Designing a minibinder against an S4 domain protein

The starting design was a 93-residue, three-helix minibinder set against an RNA-binding S4 domain-containing protein from flowering plants (Mesangiospermae). All structures were computed, and every statement about binding is a prediction drawn from a modeled interface rather than a measurement.

Target sequence: EQVGKVGVSCTQIPLLAIEYEPPRTKSFKTVESSLRVDAVASAGFKISRTKLGSMISSGDVRVNWSLVSKSGATLKAGDVVSVSGMGRLKIGEIVTTKKGKYVIQLIQYL

Starting design: HLTAAELRRRRRREEEEEAGGYSPPERLRRRFMRNLTEMTEDFMMEMMDLLHEYKKSNSPRERRRILMRMIRDLFRFIRASIILILRYLRRAQ

The two are predicted to dock like this:
Amino acid sequence: EQVGKVGVSCTQIPLLAIEYEPPRTKSFKTVESSLRVDAVASAGFKISRTKLGSMISSGDVRVNWSLVSKSGATLKAGDVVSVSGMGRLKIGEIVTTKKGKYVIQLIQYL
Amino acid sequence: HLTAAELRRRRRREEEEEAGGYSPPERLRRRFMRNLTEMTEDFMMEMMDLLHEYKKSNSPRERRRILMRMIRDLFRFIRASIILILRYLRRAQ
Repeated sequence: EQVGKVGVSCTQIPLLAIEYEPPRTKSFKTVESSLRVDAVASAGFKISRTKLGSMISSGDVRVNWSLVSKSGATLKAGDVVSVSGMGRLKIGEIVTTKKGKYVIQLIQYL
Repeated sequence: HLTAAELRRRRRREEEEEAGGYSPPERLRRRFMRNLTEMTEDFMMEMMDLLHEYKKSNSPRERRRILMRMIRDLFRFIRASIILILRYLRRAQ
């Protein structure tokens, strides 16, 4: 049966691949003493921790779609942080240094 | 061509500039709509990313892991949306 034909082999390659374009991202690493959402998101979005704290209080910050209730909530690899007006930030690899700090890969969506 | 992030910042600035001309109830509604829109956009893009990964997966175990993540994120998104809507309705009264 070839109706849709696989689109058979052809549709596997062109239609699905062409219709989806991966979002533009910028990946970088930051060194933080803490995995707290206020510390990491402040570094990722380049806004002060004071401003981020006020945004958390206003209900403008989410982790994995859930409202952040406290600025001290901790992040782990794979978490998605959203800040209203700023977009989303995905947490990549986290590596602990000898001094107990964290090297955190951040994937910022452009 | 502006990036998605630049478009969001532009919309945010435009809303802030317009806020001086709107009443407090109108500002509340516009802020709510912005928050809901951005949360939905981020969720849809994350689902598309996960679907893309699912299609590229070579392993049933990996596919199951991705599917469970999509399901979990869907329920989280629904709950977060309901909370946002309920907060808006209470504040608008």

The binder's second helix made most of the contacts, with acidic side chains facing the target's Arg88 and Lys90. Binder Phe43 from this helix joined Phe77 and Ala80 from the third in packing against Trp65, on a target loop. The first helix touched the target's Gly85 and Leu110. Each candidate was compared with its parent, the best design up to that point.

1. Glu38Gln, in the second helix, was expected to reduce affinity. The glutamate had hydrogen-bonded to the target's Ser84 and the backbone of Gly85, whereas glutamine only grazed them. A charged carboxylate was probably the better acceptor for this loop, and the parent was kept.

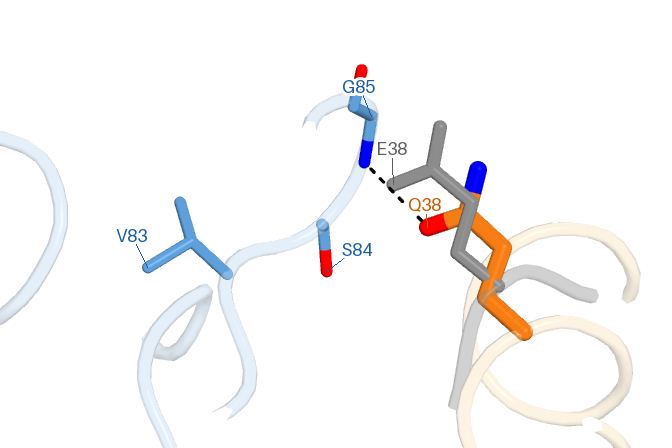
Glu38Gln beside target Val83, Ser84 and Gly85, with the old side chain in gray, the new one in orange and target residues in blue. Each close-up shows one of several predicted models, with close polar atoms joined by dashes; the text follows the consensus of the predictions, so the two can differ.

2. Met39Ala, one position along, was expected to enhance affinity and became the parent. Methionine had rested against the target's Arg62, which alanine scarcely reached. Some second-helix contacts were lost, but binder Ala80 and Leu84 now packed against target Ser66 and Leu67. Removing bulk may have let the third helix settle closer.

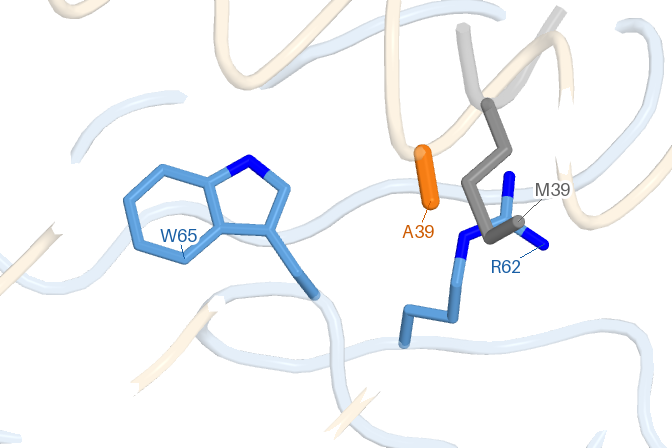
Met39Ala with target Arg62 and Trp65.

3. Leu84Gln left expected affinity about the same and was not retained. Both side chains packed from the third helix against the target's Leu67, suggesting that this contact did not require a strictly hydrophobic partner.

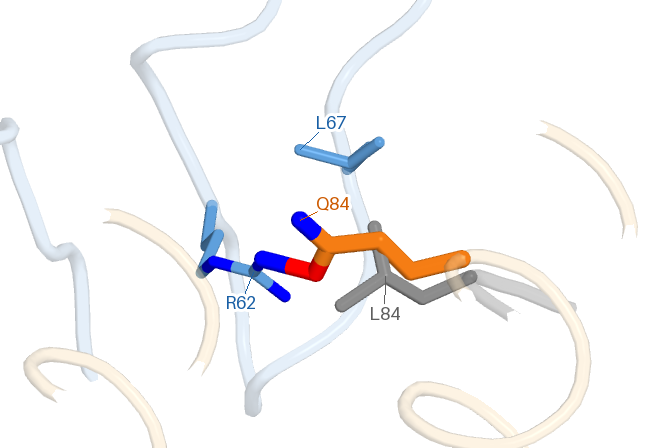
Leu84Gln with target Arg62 and Leu67.

4. With Asp42Phe, affinity was expected to fall, so the parent stood. In the second helix, aspartate had hydrogen-bonded to target Ser82 and lain against Arg88. The ring packed more widely, reaching Trp65 and Gly87 too, but could not make that bond. Extra packing apparently did not compensate for losing an acid beside a basic strand.

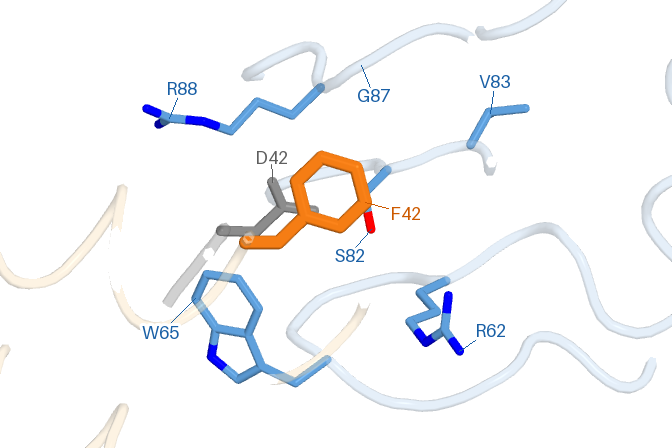
Asp42Phe with target Arg62, Trp65, Ser82 and Arg88.

5. Asn35Asp made little difference to expected affinity and was set aside. Asparagine, in the second helix, had only skimmed the target, while aspartate formed a salt bridge and a backbone hydrogen bond with target Arg62. Binder Leu84 lost its packing on target Leu67, which may have offset the gain.

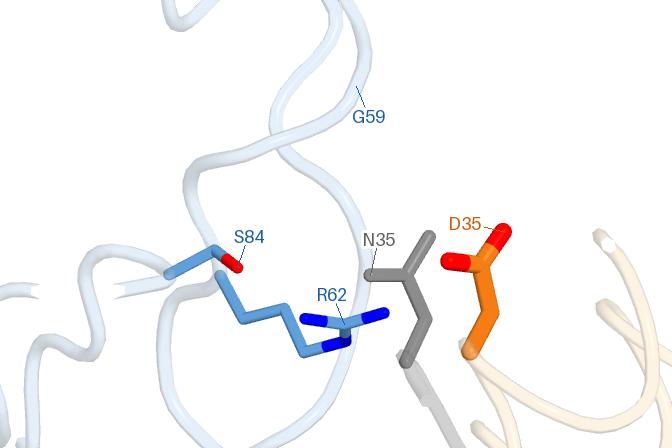
Asn35Asp with target Gly59, Arg62 and Ser84.

6. For Arg69Tyr, in the third helix, expected affinity was essentially unchanged, and the parent remained. Arginine had brushed the target's Gly78 and tyrosine found no lasting partner, so neither seemed to contribute much.

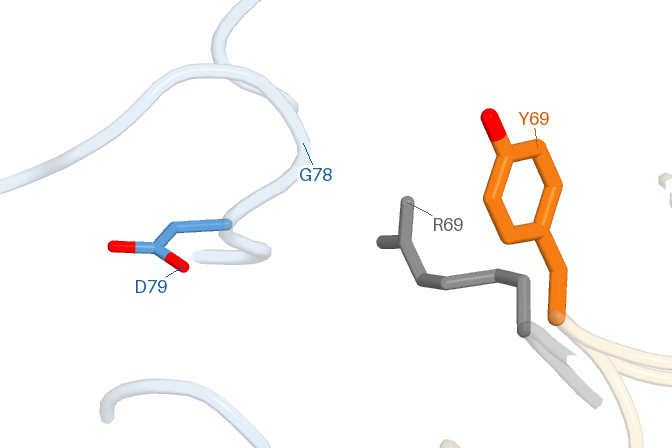
Arg69Tyr with target Gly78 and Asp79.

7. Ala5Pro was expected to enhance affinity and was carried forward. Neither residue, near the start of the first helix, held a steady contact with the target. The binder shifted, gaining a salt bridge from its Glu46 to target Arg88 and losing a hydrogen bond from its Asp49 to target Tyr109. Proline is often tolerated in a helix's first turn, but the contacts did not explain the benefit.

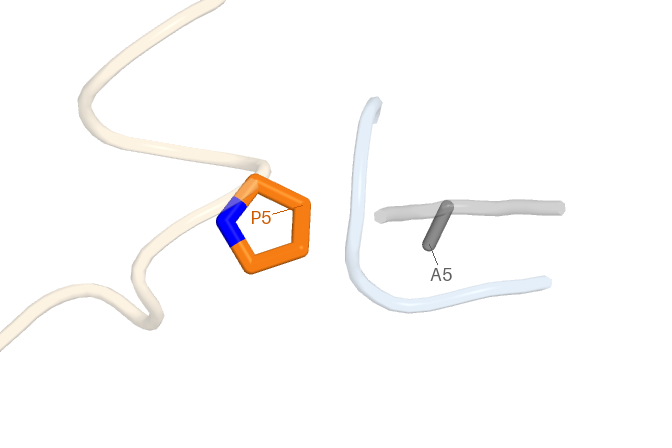
Ala5Pro, with the old binder overlaid on the new pose and no target residue near enough to draw.

8. Met48Leu was expected to leave affinity much as it was and was dropped. Methionine had packed from the second helix against the target's Tyr20. The shorter leucine gave up that contact, which was apparently dispensable.

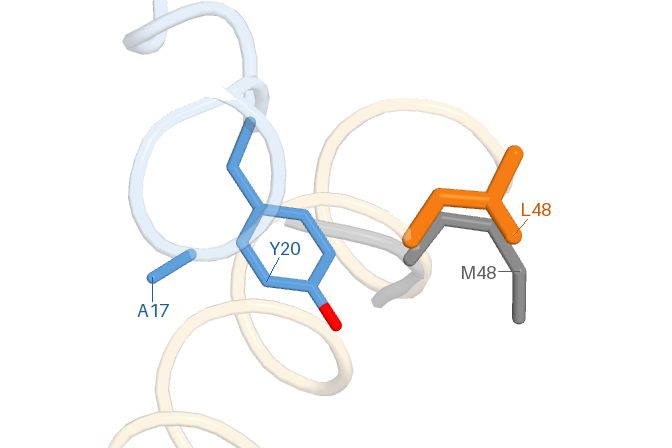
Met48Leu with target Ala17 and Tyr20.

9. Asn35Lys was expected to reduce affinity sharply and was rejected. Where asparagine had made only glancing contact, the new residue formed a backbone hydrogen bond with target Arg62. It also placed a positive charge near that arginine, a plausible penalty given that aspartate had been tolerated.

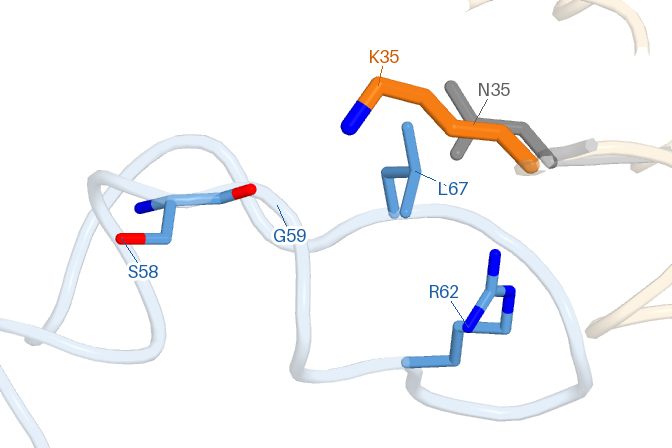
Asn35Lys with target Ser58, Gly59, Arg62 and Leu67.

10. Ala39Gln was expected to lower affinity, so alanine stayed. Both residues only grazed the target's Arg62 and Trp65, and the contacts offered no clear cause. Since alanine had also outperformed methionine, this position seemed to favor a small side chain.

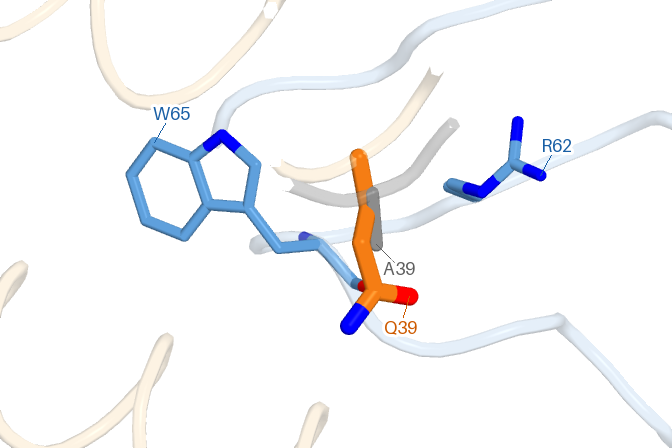
Ala39Gln with target Arg62 and Trp65.

11. Leu50Tyr, in the second helix, was expected to reduce affinity and was discarded. Leucine had lightly touched target Lys90, while tyrosine made no steady contact, and binder Arg76 stopped packing against target Trp65. The larger ring may have disturbed how the helices sat together.

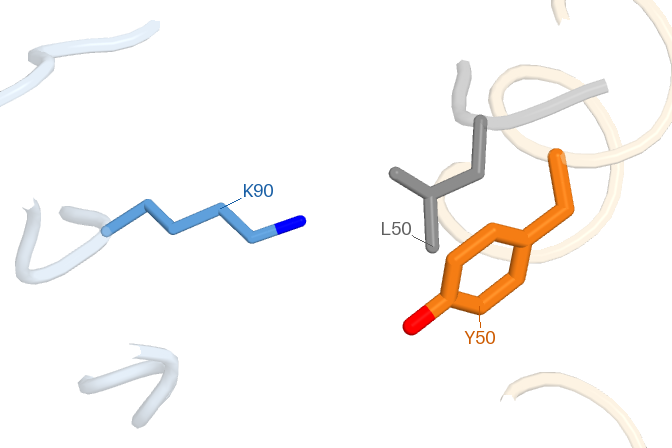
Leu50Tyr with target Lys90.

12. Together, Glu6Ile + Glu41Asp had no appreciable effect on expected affinity, and neither was kept. These positions, in the first and second helices, lacked steady target contacts before and after, although the binder's placement shifted.

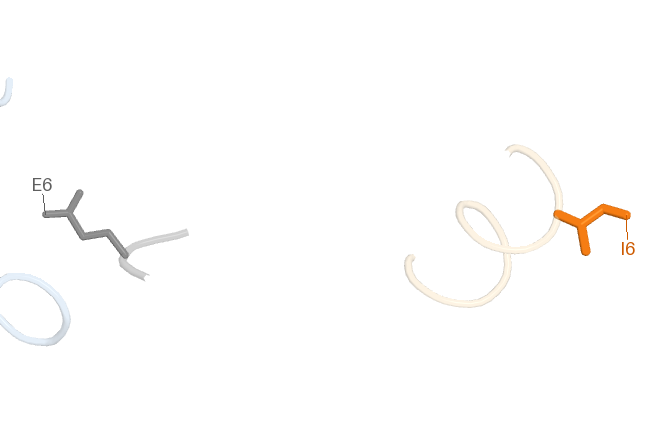
Glu6Ile, with the old binder overlaid on the new pose and no target residue within drawing range.

13. With Asn35Pro, a large reduction in affinity was expected, and the parent stood. Asparagine had skimmed target Gly59, Arg62 and Leu67; proline brushed only Arg62, and the binder moved. Proline lacks the amide hydrogen needed within a helix, so it probably distorted the main binding helix.

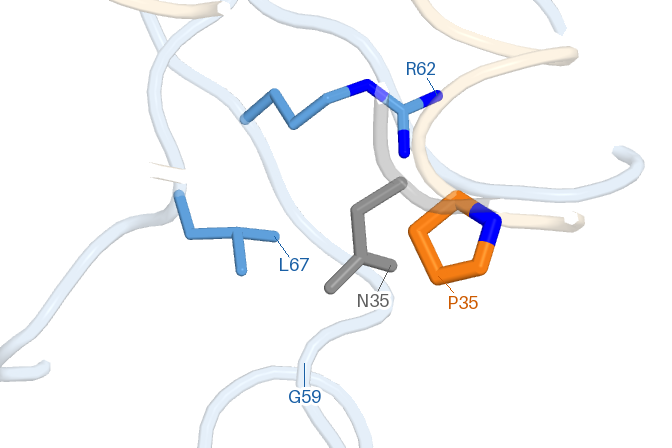
Asn35Pro with target Gly59, Arg62 and Leu67.

14. Arg69Glu was expected to enhance affinity and became the parent. The arginine had been sitting close to the like-charged target Lys90, and glutamate replaced that pairing with a salt bridge. Because neutral tyrosine had brought no gain earlier, the attraction probably mattered more than simply removing the positive charge.

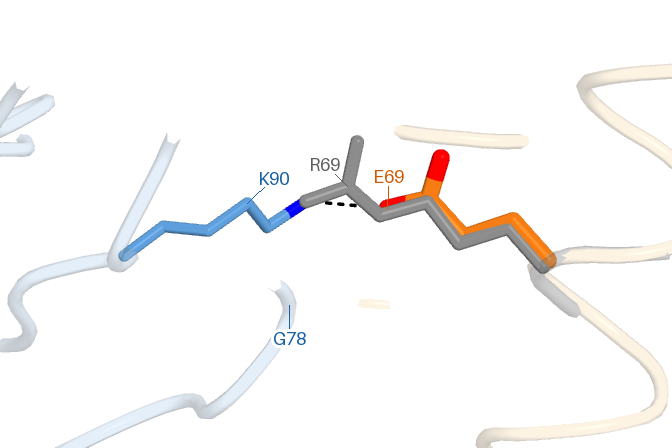
Arg69Glu with target Gly78 and Lys90.

15. The pair Phe43Met + Met44Phe, in the second helix, was expected to reduce affinity and was not adopted. Methionine still packed against target Trp65, position 44 had no steady target contact either way, and binder Arg76 lost its packing on Trp65. Losing the ring at 43 or crowding at 44 could have been responsible, but the two were not separated.

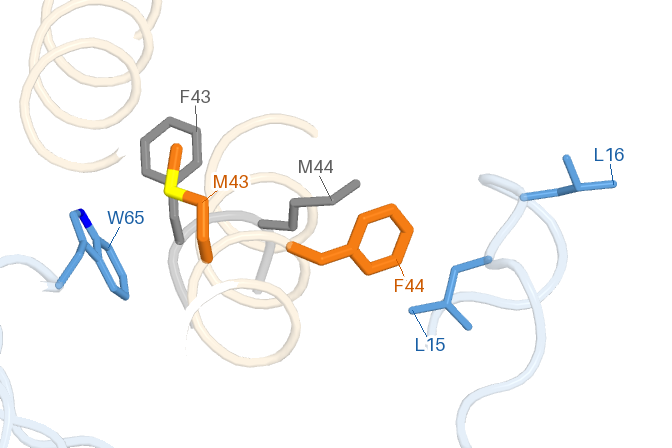
Phe43Met + Met44Phe with target Leu15, Leu16 and Trp65.

16. For Glu46Gln + Glu62Arg, enhanced affinity was expected, and both were carried forward. Binder Gln46 kept the packing on target Trp65 but exchanged salt bridges with Arg88 and Lys90 for a hydrogen bond to Arg88. Binder position 62, in the third helix, had no steady target contact in either form. Meanwhile, binder Asp49 and His52 engaged target Arg24 as contacts with Tyr20 and Pro23 were lost. This rearrangement may have helped, but neither mutation could be credited alone.

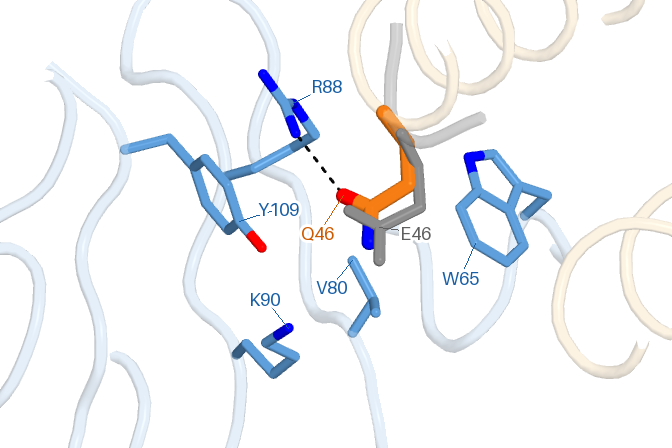
Glu46Gln with target Trp65, Val80, Arg88, Lys90 and Tyr109.

17. Arg9Tyr + Glu69Gln was expected to reduce affinity, leaving the parent in place. Tyrosine gave the first helix new packing against target Met55, but glutamine lost the salt bridge to target Lys90, and binder Asp49 and His52 let go of target Arg24. The result fitted a preference for an acid at 69, though a cost from tyrosine could not be excluded.

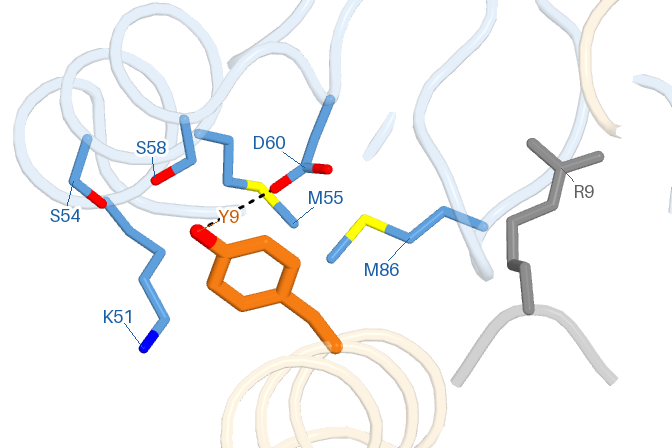
Arg9Tyr near target Lys51, Ser54, Met55 and Ser58, with the old binder overlaid on the new pose.

18. Phe43Trp left expected affinity roughly level and was not retained. Either ring packed against target Trp65, and binder Gln46 gained a hydrogen bond to target Tyr109. The site appeared to accept a larger aromatic without rewarding it.

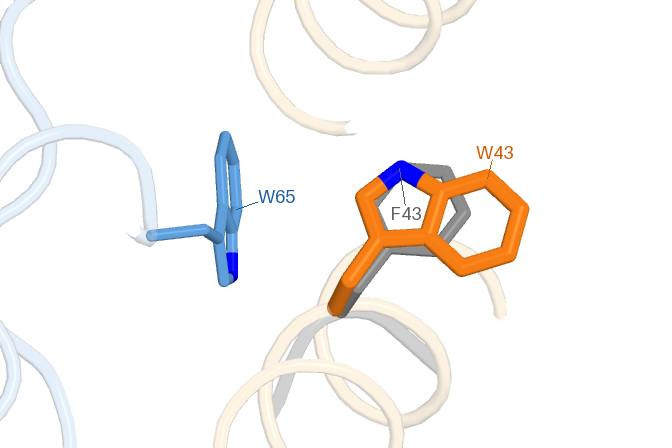
Phe43Trp with target Trp65.

The best design overall carried Ala5Pro + Met39Ala + Glu46Gln + Glu62Arg + Arg69Glu. Its expected affinity was far above that of the start, and its interface was modeled with confidence.

Final design: HLTAPELRRRRRREEEEEAGGYSPPERLRRRFMRNLTEATEDFMMQMMDLLHEYKKSNSPRRRRRILMEMIRDLFRFIRASIILILRYLRRAQ

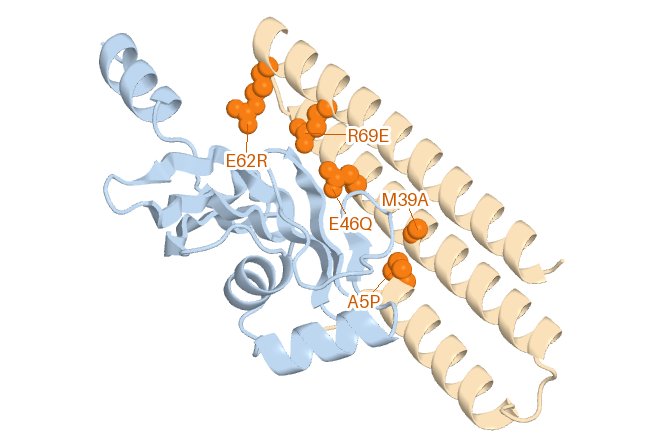
The final complex, with the target in pale blue, the binder in pale orange and side chains that differ from the start as orange spheres.

Taken together, the predictions favored a binder that surrounded the target's Trp65 and met its basic surface with well-placed acids. Binder Phe43, Gln46, Asp73, Arg76, Phe77 and Ala80 packed around that tryptophan, with either phenylalanine or tryptophan serving at 43. Among the binder's acids, Glu38 paired with target Arg62 and Ser84, Asp42 with Ser82, Asp49 with Arg24 and Arg88, and Glu69 with Lys90. Binder Arg76 also bridged to target Asp79, and His52 hydrogen-bonded to target Glu21. Not every site needed an acid, since neutral Gln46 served alongside the change at binder position 62.

The predictions also favored a small residue at binder position 39, asparagine or aspartate at 35, and proline at 5, the last for unclear reasons. They argued against removing the acid at 38, placing a bulky ring at 42 or 50, and above all putting lysine or proline at 35.